Q: The target is the YbhB/YbcL family Raf kinase inhibitor-like protein from Candidatus Aquicultor secundus.

Target sequence: MKLTSSAFHNNSAIPVKYANTGVPGGQNISIPLGWQDAPAGTKSFAISIIDTSANNWVHWMVINIPAATTSLPEGASGKKMPAGSKELTNTFGTPGYGGPQPPPGSGPHNYVTTIYALNVDTASMSEQPAADRFEQALDGKVLAKTSLTGMFSQ

Starting minibinder sequence: DREEALREWMRRFMKEQMGFSEEEARRYVELFKRVLREAREGAEALAEAAEELKEELLRVAAKRRPSPEKLDYALSSLELIIKRIDEERRKQ

Modelled complex:
Amino acid sequence: MKLTSSAFHNNSAIPVKYANTGVPGGQNISIPLGWQDAPAGTKSFAISIIDTSANNWVHWMVINIPAATTSLPEGASGKKMPAGSKELTNTFGTPGYGGPQPPPGSGPHNYVTTIYALNVDTASMSEQPAADRFEQALDGKVLAKTSLTGMFSQ
Amino acid sequence: DREEALREWMRRFMKEQMGFSEEEARRYVELFKRVLREAREGAEALAEAAEELKEELLRVAAKRRPSPEKLDYALSSLELIIKRIDEERRKQ
Repeated sequence: MKLTSSAFHNNSAIPVKYANTGVPGGQNISIPLGWQDAPAGTKSFAISIIDTSANNWVHWMVINIPAATTSLPEGASGKKMPAGSKELTNTFGTPGYGGPQPPPGSGPHNYVTTIYALNVDTASMSEQPAADRFEQALDGKVLAKTSLTGMFSQ
Repeated sequence: DREEALREWMRRFMKEQMGFSEEEARRYVELFKRVLREAREGAEALAEAAEELKEELLRVAAKRRPSPEKLDYALSSLELIIKRIDEERRKQ
């Protein structure tokens, strides 16, 4: 299974338009994503974006993405998510995508997007799980997972 | 100016994520300005200024009760920022 973005390459800079509105030039637009080669038996997808450089601050969590889905367009969060999907509350306290907003001068932060191919059509979890609780809620349901890392600093 | 951007980031983060009042956030930023000043002017009291800033973070957090995730992030970010300030001054 492979995960890509049309906006950046793995281990490369995330363009500033995808950063939070508190960042100069940031527009809080969710990143575009594409994936392929999901295992047979996949019934849904889950996605997370986590700042692994900052105690796993959660920037996006989505569950119940239909098995036929292979991409999310730029700016999908809060607007054009697949029918049936559910955007959970991020660590900022808002539903959906909250873009990078690292402390200026703290160096580049790693924002890890992970996609999970699941053997169930619906996952059950709290509305605002911490990163480890999100992963725990998926234990035993994951057929495959893969990640895409973007970097951002200000 | 990167320093001004960091001070504004701190002010906003403390208010928006940590539940600080405007006055509490401004006081926190004033203590951070002392850290920056000590780093420039010979750094003799840098560790003391940094400790005072951390104590203020913890004091207001005990009152405002931000989530554990947010408090951990604030503490980790402060440690990283102080470490980088100290490293930069050591390079002269």

A: All structures and binding outcomes here are computed predictions, with no laboratory measurement behind them.

Q: The first step is Y73A, in the binder's fourth helix, where Tyr73 packs against the target's Ala54 and Trp57. What happens?

A: The design is predicted to bind more weakly than the start, which remains the running best. Ala73 still reaches Trp57 but loses Ala54. A methyl group probably cannot cover the nonpolar surface that the ring does.

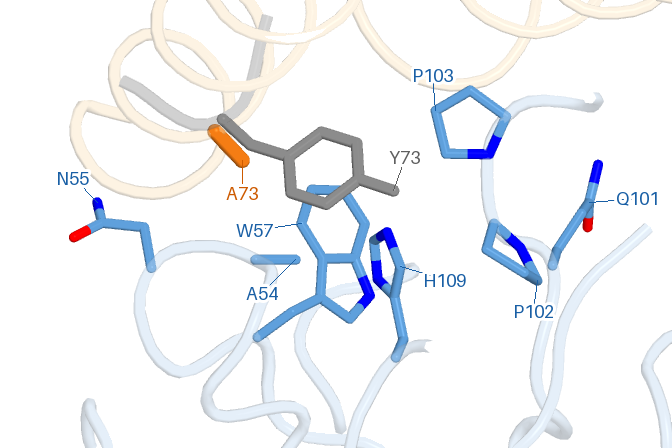
Y73A, with the old side chain gray, the new one orange and target residues blue, including Ala54, Trp57 and Pro103. Each close-up shows one of several predicted models, with close polar atoms joined by dashes; only those that persist from model to model count as bonds in the text.

Q: In the binder's first helix, Ala5 rests on the target's loop residue Pro104. What does A5I do?

A: Predicted affinity falls, so alanine stays. Ile5 touches the same proline and gains no other partner, suggesting that the extra bulk has nowhere useful to go.

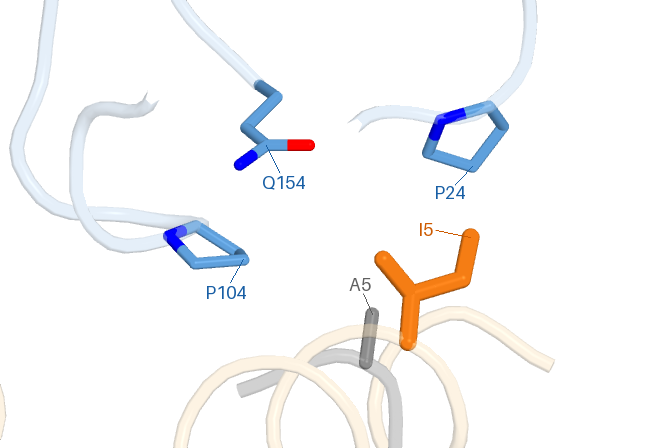
A5I beside the target's Pro24, Pro104 and Gln154.

Q: Its neighbor Leu6 lies against the target's Pro103 and Pro104. How does L6I fare?

A: It is predicted to impair binding and is dropped. Ile6 retains only Pro104. Isoleucine branches closer to the backbone than leucine, which may give it a poorer reach over these prolines.

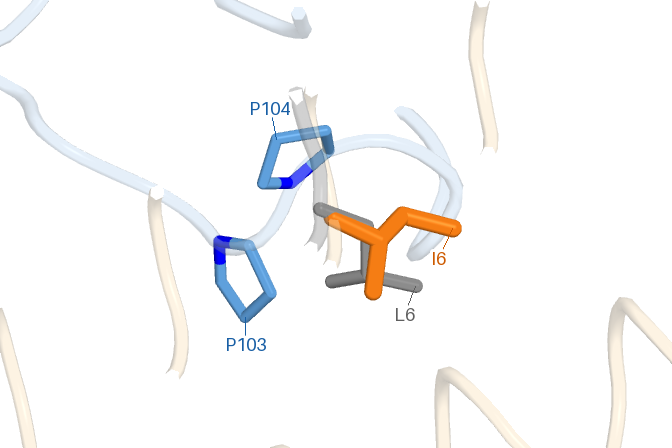
L6I with the target's Pro103 and Pro104.

Q: Further along that helix, Gln17 contacts the target's Trp57 and Phe92. What about Q17M?

A: This version is predicted to bind more weakly, and glutamine is kept. Met17 meets both aromatic residues too, so the contacts leave the result unexplained. A polar tip may suit a partly exposed position.

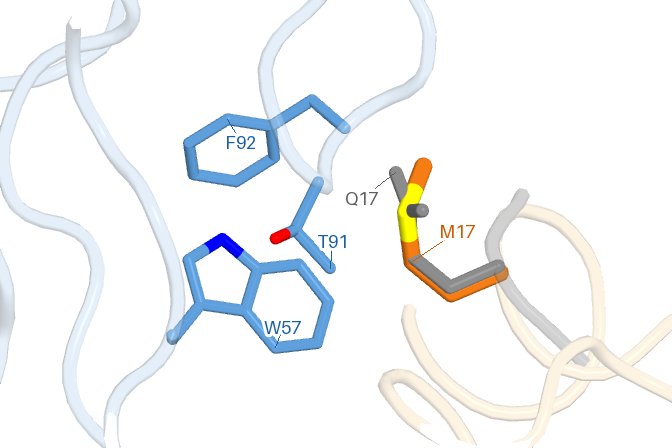
Q17M near the target's Trp57, Thr91 and Phe92.

Q: Phe32, in the binder's second helix, has no steady contact with the target. What comes of F32L?

A: Predicted affinity rises, making this the running best. Leu32 is also away from the target, but the binder's Ser76 now packs on the target's Ala54, while the binder's Arg84 loses its hydrogen bond to the backbone of the target's Ser106. The smaller side chain may let the helices settle differently.

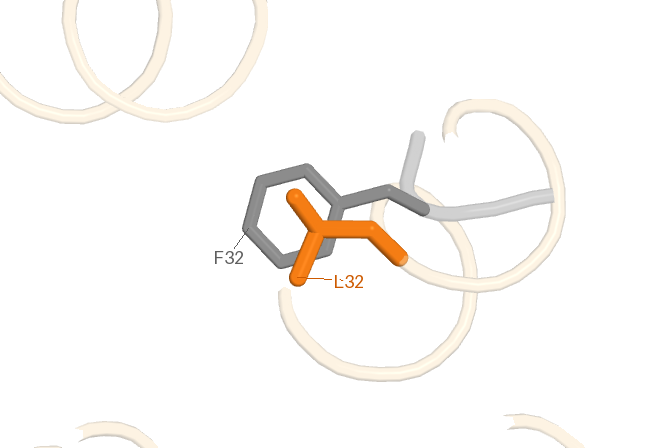
F32L, with no target residue close enough to show.

Q: With Leu32 in place, the next replacement is S77N, in the fourth helix. Ser77 only grazes the target's Ala54 and Pro103. What is the result?

A: The design is predicted to bind more tightly and becomes the running best. Asn77 packs against Pro103, so a somewhat larger side chain seems to fill space that serine leaves open.

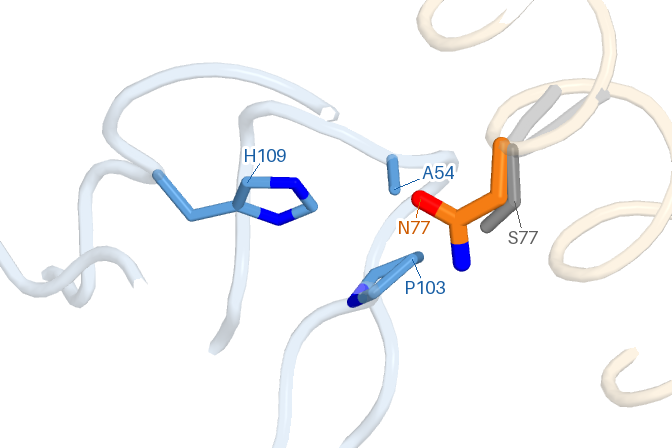
S77N among the target's Ala54, Pro103 and His109.

Q: One turn on, the binder's Leu80 lightly brushes the target's Ser53, Ala54, Ser106 and His109. How does L80M compare?

A: It is predicted to impair binding, so leucine remains. Met80 makes firmer contact with Ser106 and His109, but ordering a flexible chain against these polar residues may cost more than it returns.

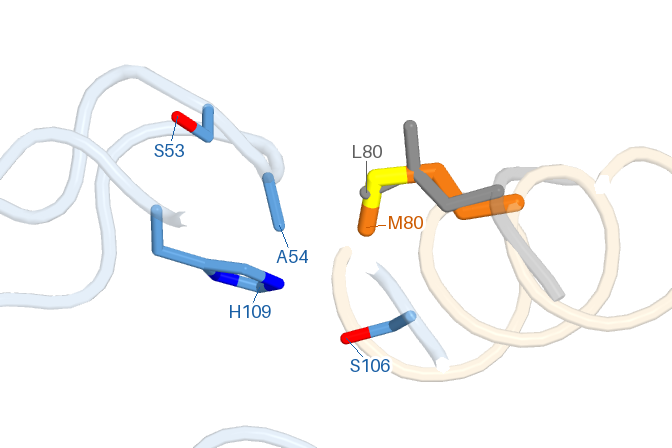
L80M facing the target's Ser53, Ala54, Ser106 and His109.

Q: The binder's Arg84, also in the fourth helix, leans on the target's Ser106. What does R84N change?

A: Predicted affinity is about level, and the running best stands. Asn84 hydrogen-bonds to the backbone of the target's Gly105 and Ser106. The binder's Asn77 gains a hydrogen bond to the target's His109, and its Leu80 and Ile81 pack on Ser106. The new bonds may merely replace bonds to water.

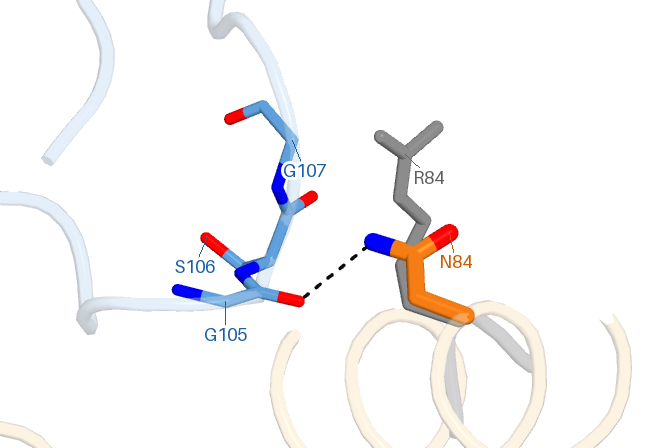
R84N alongside the target's Gly105, Ser106 and Gly107.

Q: Back in the first helix, Arg12 just skims the target's Gly22. What about R12A?

A: The design is predicted to bind about as well, and the replacement is not adopted. Ala12 has no steady target contact, so the arginine's glancing touch probably contributes little.

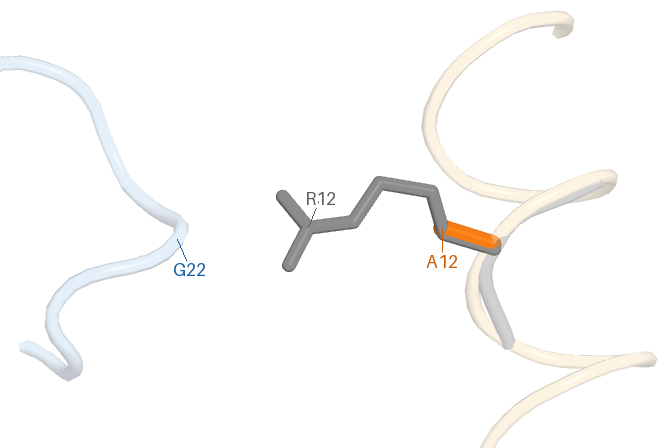
R12A near the target's Gly22.

Q: In the running best, the binder's Leu6 packs on the target's Pro104. What happens with L6A?

A: Predicted affinity falls sharply, and leucine stays. Ala6 still touches Pro104, but the binder's Ala5 loses it. The binder's Trp9 trades its hydrogen bond to the backbone of the target's Gln101 for packing, and its Asp72 loses a hydrogen bond to the target's Asn55. New contacts from the binder's Asn77 to His109 and Leu80 to Ser106 do not compensate. Leucine probably sets how the first helix sits on the proline-rich loop.

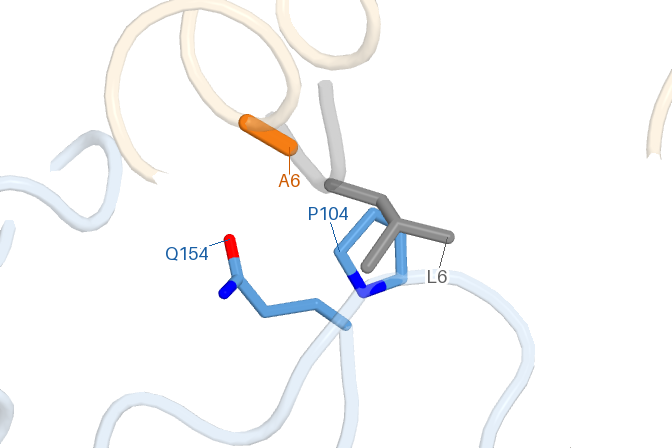
L6A, with the old binder laid onto the new pose, near the target's Pro104 and Gln154.

Q: The binder's Asp72, in the fourth helix, packs on the target's Asn55 and hydrogen-bonds to it. What does D72G do?

A: It is predicted to improve binding and joins Leu32 and Asn77 in the running best. Gly72 hardly reaches Asn55, which instead hydrogen-bonds to the backbone of the binder's Glu69. The binder's Ile81 and Arg84 also gain packing on the target's Ser106 and Gly107, respectively. Removing the side chain may let the helix seat better and avoid partly burying a charge.

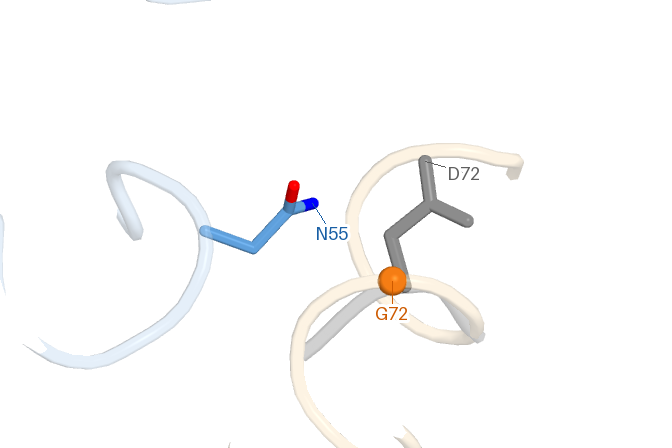
D72G next to the target's Asn55.

Q: Glu48, in the binder's third helix, makes no lasting target contact. What follows from reversing its charge with E48R?

A: Predicted affinity hardly moves, so glutamate remains. Arg48 finds no target partner either, and the binder's Arg84 loses its contact with the target's Gly107. Charge here seems to matter little.

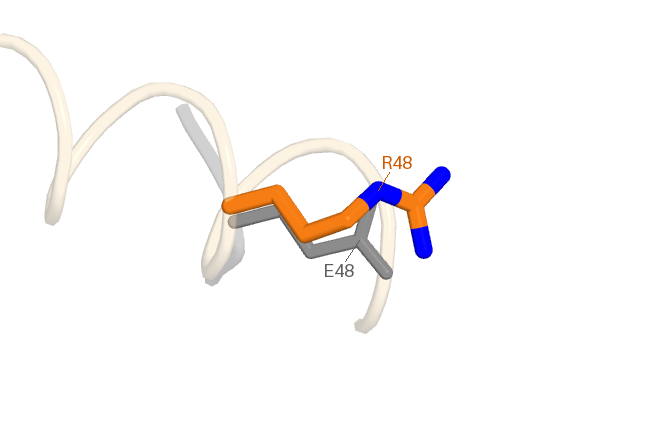
E48R, with no target residue within drawing range.

Q: The binder's Leu6 still rests on the target's Pro104. How does L6A fare now that Gly72 is present?

A: It is again predicted to bind more weakly, though by a smaller margin, and is dropped. Ala6 keeps Pro104, but the binder's Ala5 loses it, its Ile81 leaves Pro103, and its Trp9 again swaps the Gln101 hydrogen bond for packing. The binder's Asn77 and Arg84 gain hydrogen bonds to the target's His109 and Gly105 backbone, respectively. The recurring losses support the idea that leucine positions its neighbors.

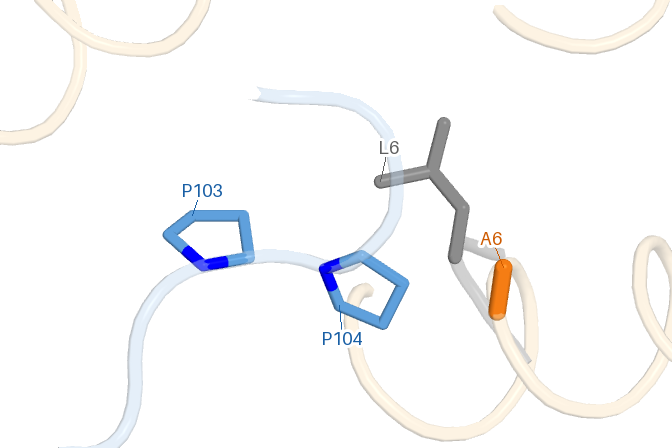
L6A with the target's Pro103 and Pro104.

Q: Ser76, in the binder's fourth helix, sits against the target's Ala54. What about S76A?

A: It is predicted to leave binding much as it is, and serine stays. Ala76 makes the same contact, which suggests that the hydroxyl is dispensable.

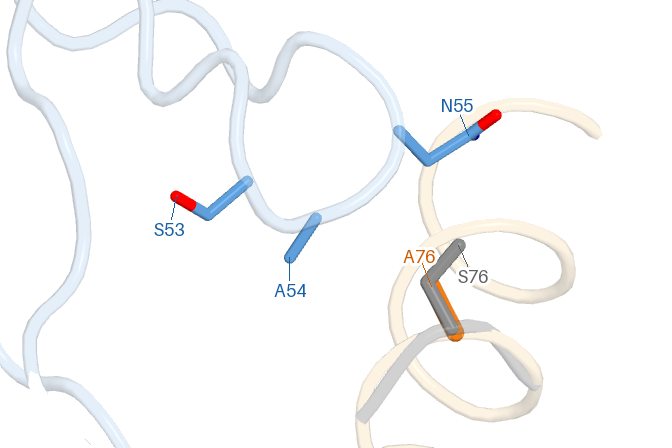
S76A by the target's Ser53, Ala54 and Asn55.

Q: The binder's Glu24, in the second helix, has no steady partner on the target. What is the effect of E24D?

A: There is no appreciable change in predicted affinity, and the running best holds. Asp24 keeps the charge and likewise stays clear of the target.

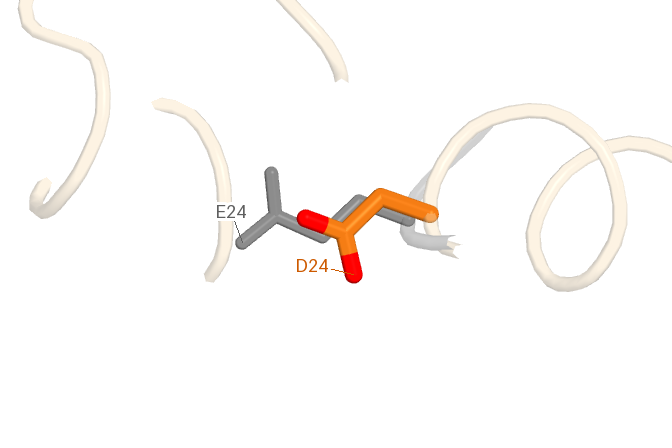
E24D, with no target residue near enough to appear.

Q: The binder's Asn77 packs on the target's Pro103. How does N77V compare?

A: The two are predicted to bind about equally, so asparagine is retained. Val77 also packs on Pro103, although the binder's Ile81 loses the target's Ser106. Since both residues reach the proline better than serine, size probably matters more here than polarity.

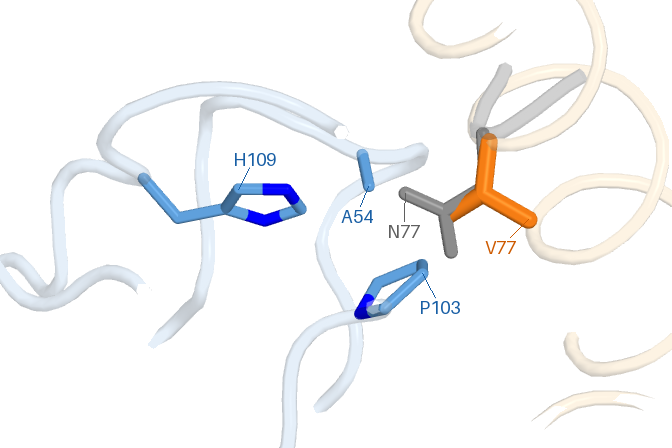
N77V among the target's Ala54, Pro103 and His109.

Q: The binder's Tyr73 still spans the target's Ala54 and Trp57. What does Y73M do?

A: The design is predicted to bind much more weakly, and tyrosine stays. Met73 touches both residues, but the binder's Phe13 loses Trp57 and its Ile81 loses the target's Ser106. The rigid ring may organize the surrounding packing, though the contacts do not fully explain so large a drop.

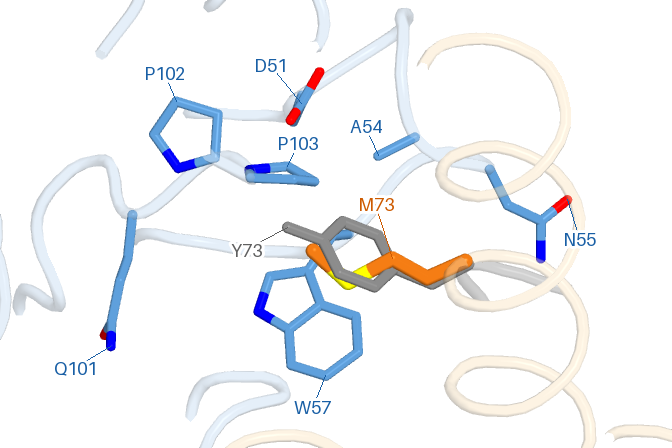
Y73M with target residues including Ala54, Trp57 and Pro103.

Q: And Y73W, replacing that same tyrosine against Ala54 and Trp57?

A: Predicted affinity falls, so this is not carried forward. Trp73 keeps both partners, adds packing on the target's Asn55 and Pro103, and hydrogen-bonds to its Asp51. The binder's Asn77 gains a hydrogen bond to the target's His109, but its Glu69 loses the backbone bond to Asn55. The larger ring may shift the helix. Taken with alanine and methionine, this suggests a site that suits tyrosine's particular size and shape.

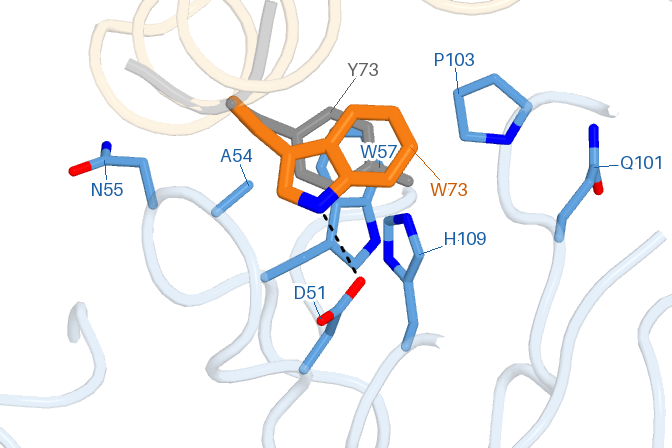
Y73W with target residues including Asp51, Ala54, Asn55, Trp57 and Pro103.

Q: Which design is best overall?

A: The one carrying F32L/D72G/S77N. It is predicted to bind far more tightly than the start, and its interface is modelled with confidence.

Final sequence: DREEALREWMRRFMKEQMGFSEEEARRYVELLKRVLREAREGAEALAEAAEELKEELLRVAAKRRPSPEKLGYALSNLELIIKRIDEERRKQ

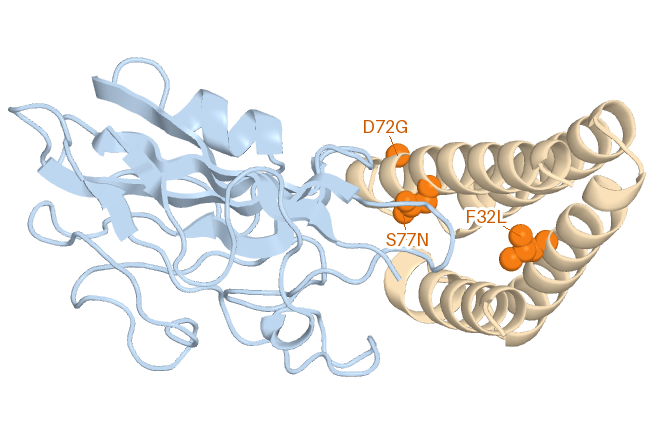
The whole final complex, with the target pale blue, the binder pale orange and side chains that differ from the start as orange spheres.

Q: What does this target want from a binder?

A: The predictions favor close-fitting cover of two patches. One is the target's loop from Gln101 to Gly107. The binder's Arg2, Ala5, Leu6 and Trp9 gather on Pro104, with Trp9 also reaching Pro102 and Pro103 and hydrogen-bonding to the Gln101 backbone. The binder's Asn77 and Ile81 meet Pro103, and its Arg84 lies along Gly105 to Gly107. The predictions prefer alanine to isoleucine at binder position 5 and leucine at 6. They accept asparagine or valine at 77, and arginine or asparagine at 84.

The other patch is the target's Trp57 with nearby Ala54 and Asn55. The binder's Phe13, Gln17, Lys70 and Tyr73 surround Trp57. Here the predictions favor tyrosine at 73, glutamine over methionine at 17, serine or alanine at 76, and glycine over aspartate at 72, with the binder's backbone bonding to Asn55. Away from the interface, they favor leucine over phenylalanine at 32. The binder's Trp9, Phe13, Lys70 and Ile81 are never replaced, so their roles rest on modelled contacts alone.

The predictions argue against shrinking or reshaping the binder's Leu6 or Tyr73, and against methionine at 80. They also caution against adding contacts for their own sake: Trp73 and Asn84 both bring new hydrogen bonds, yet neither raises predicted affinity.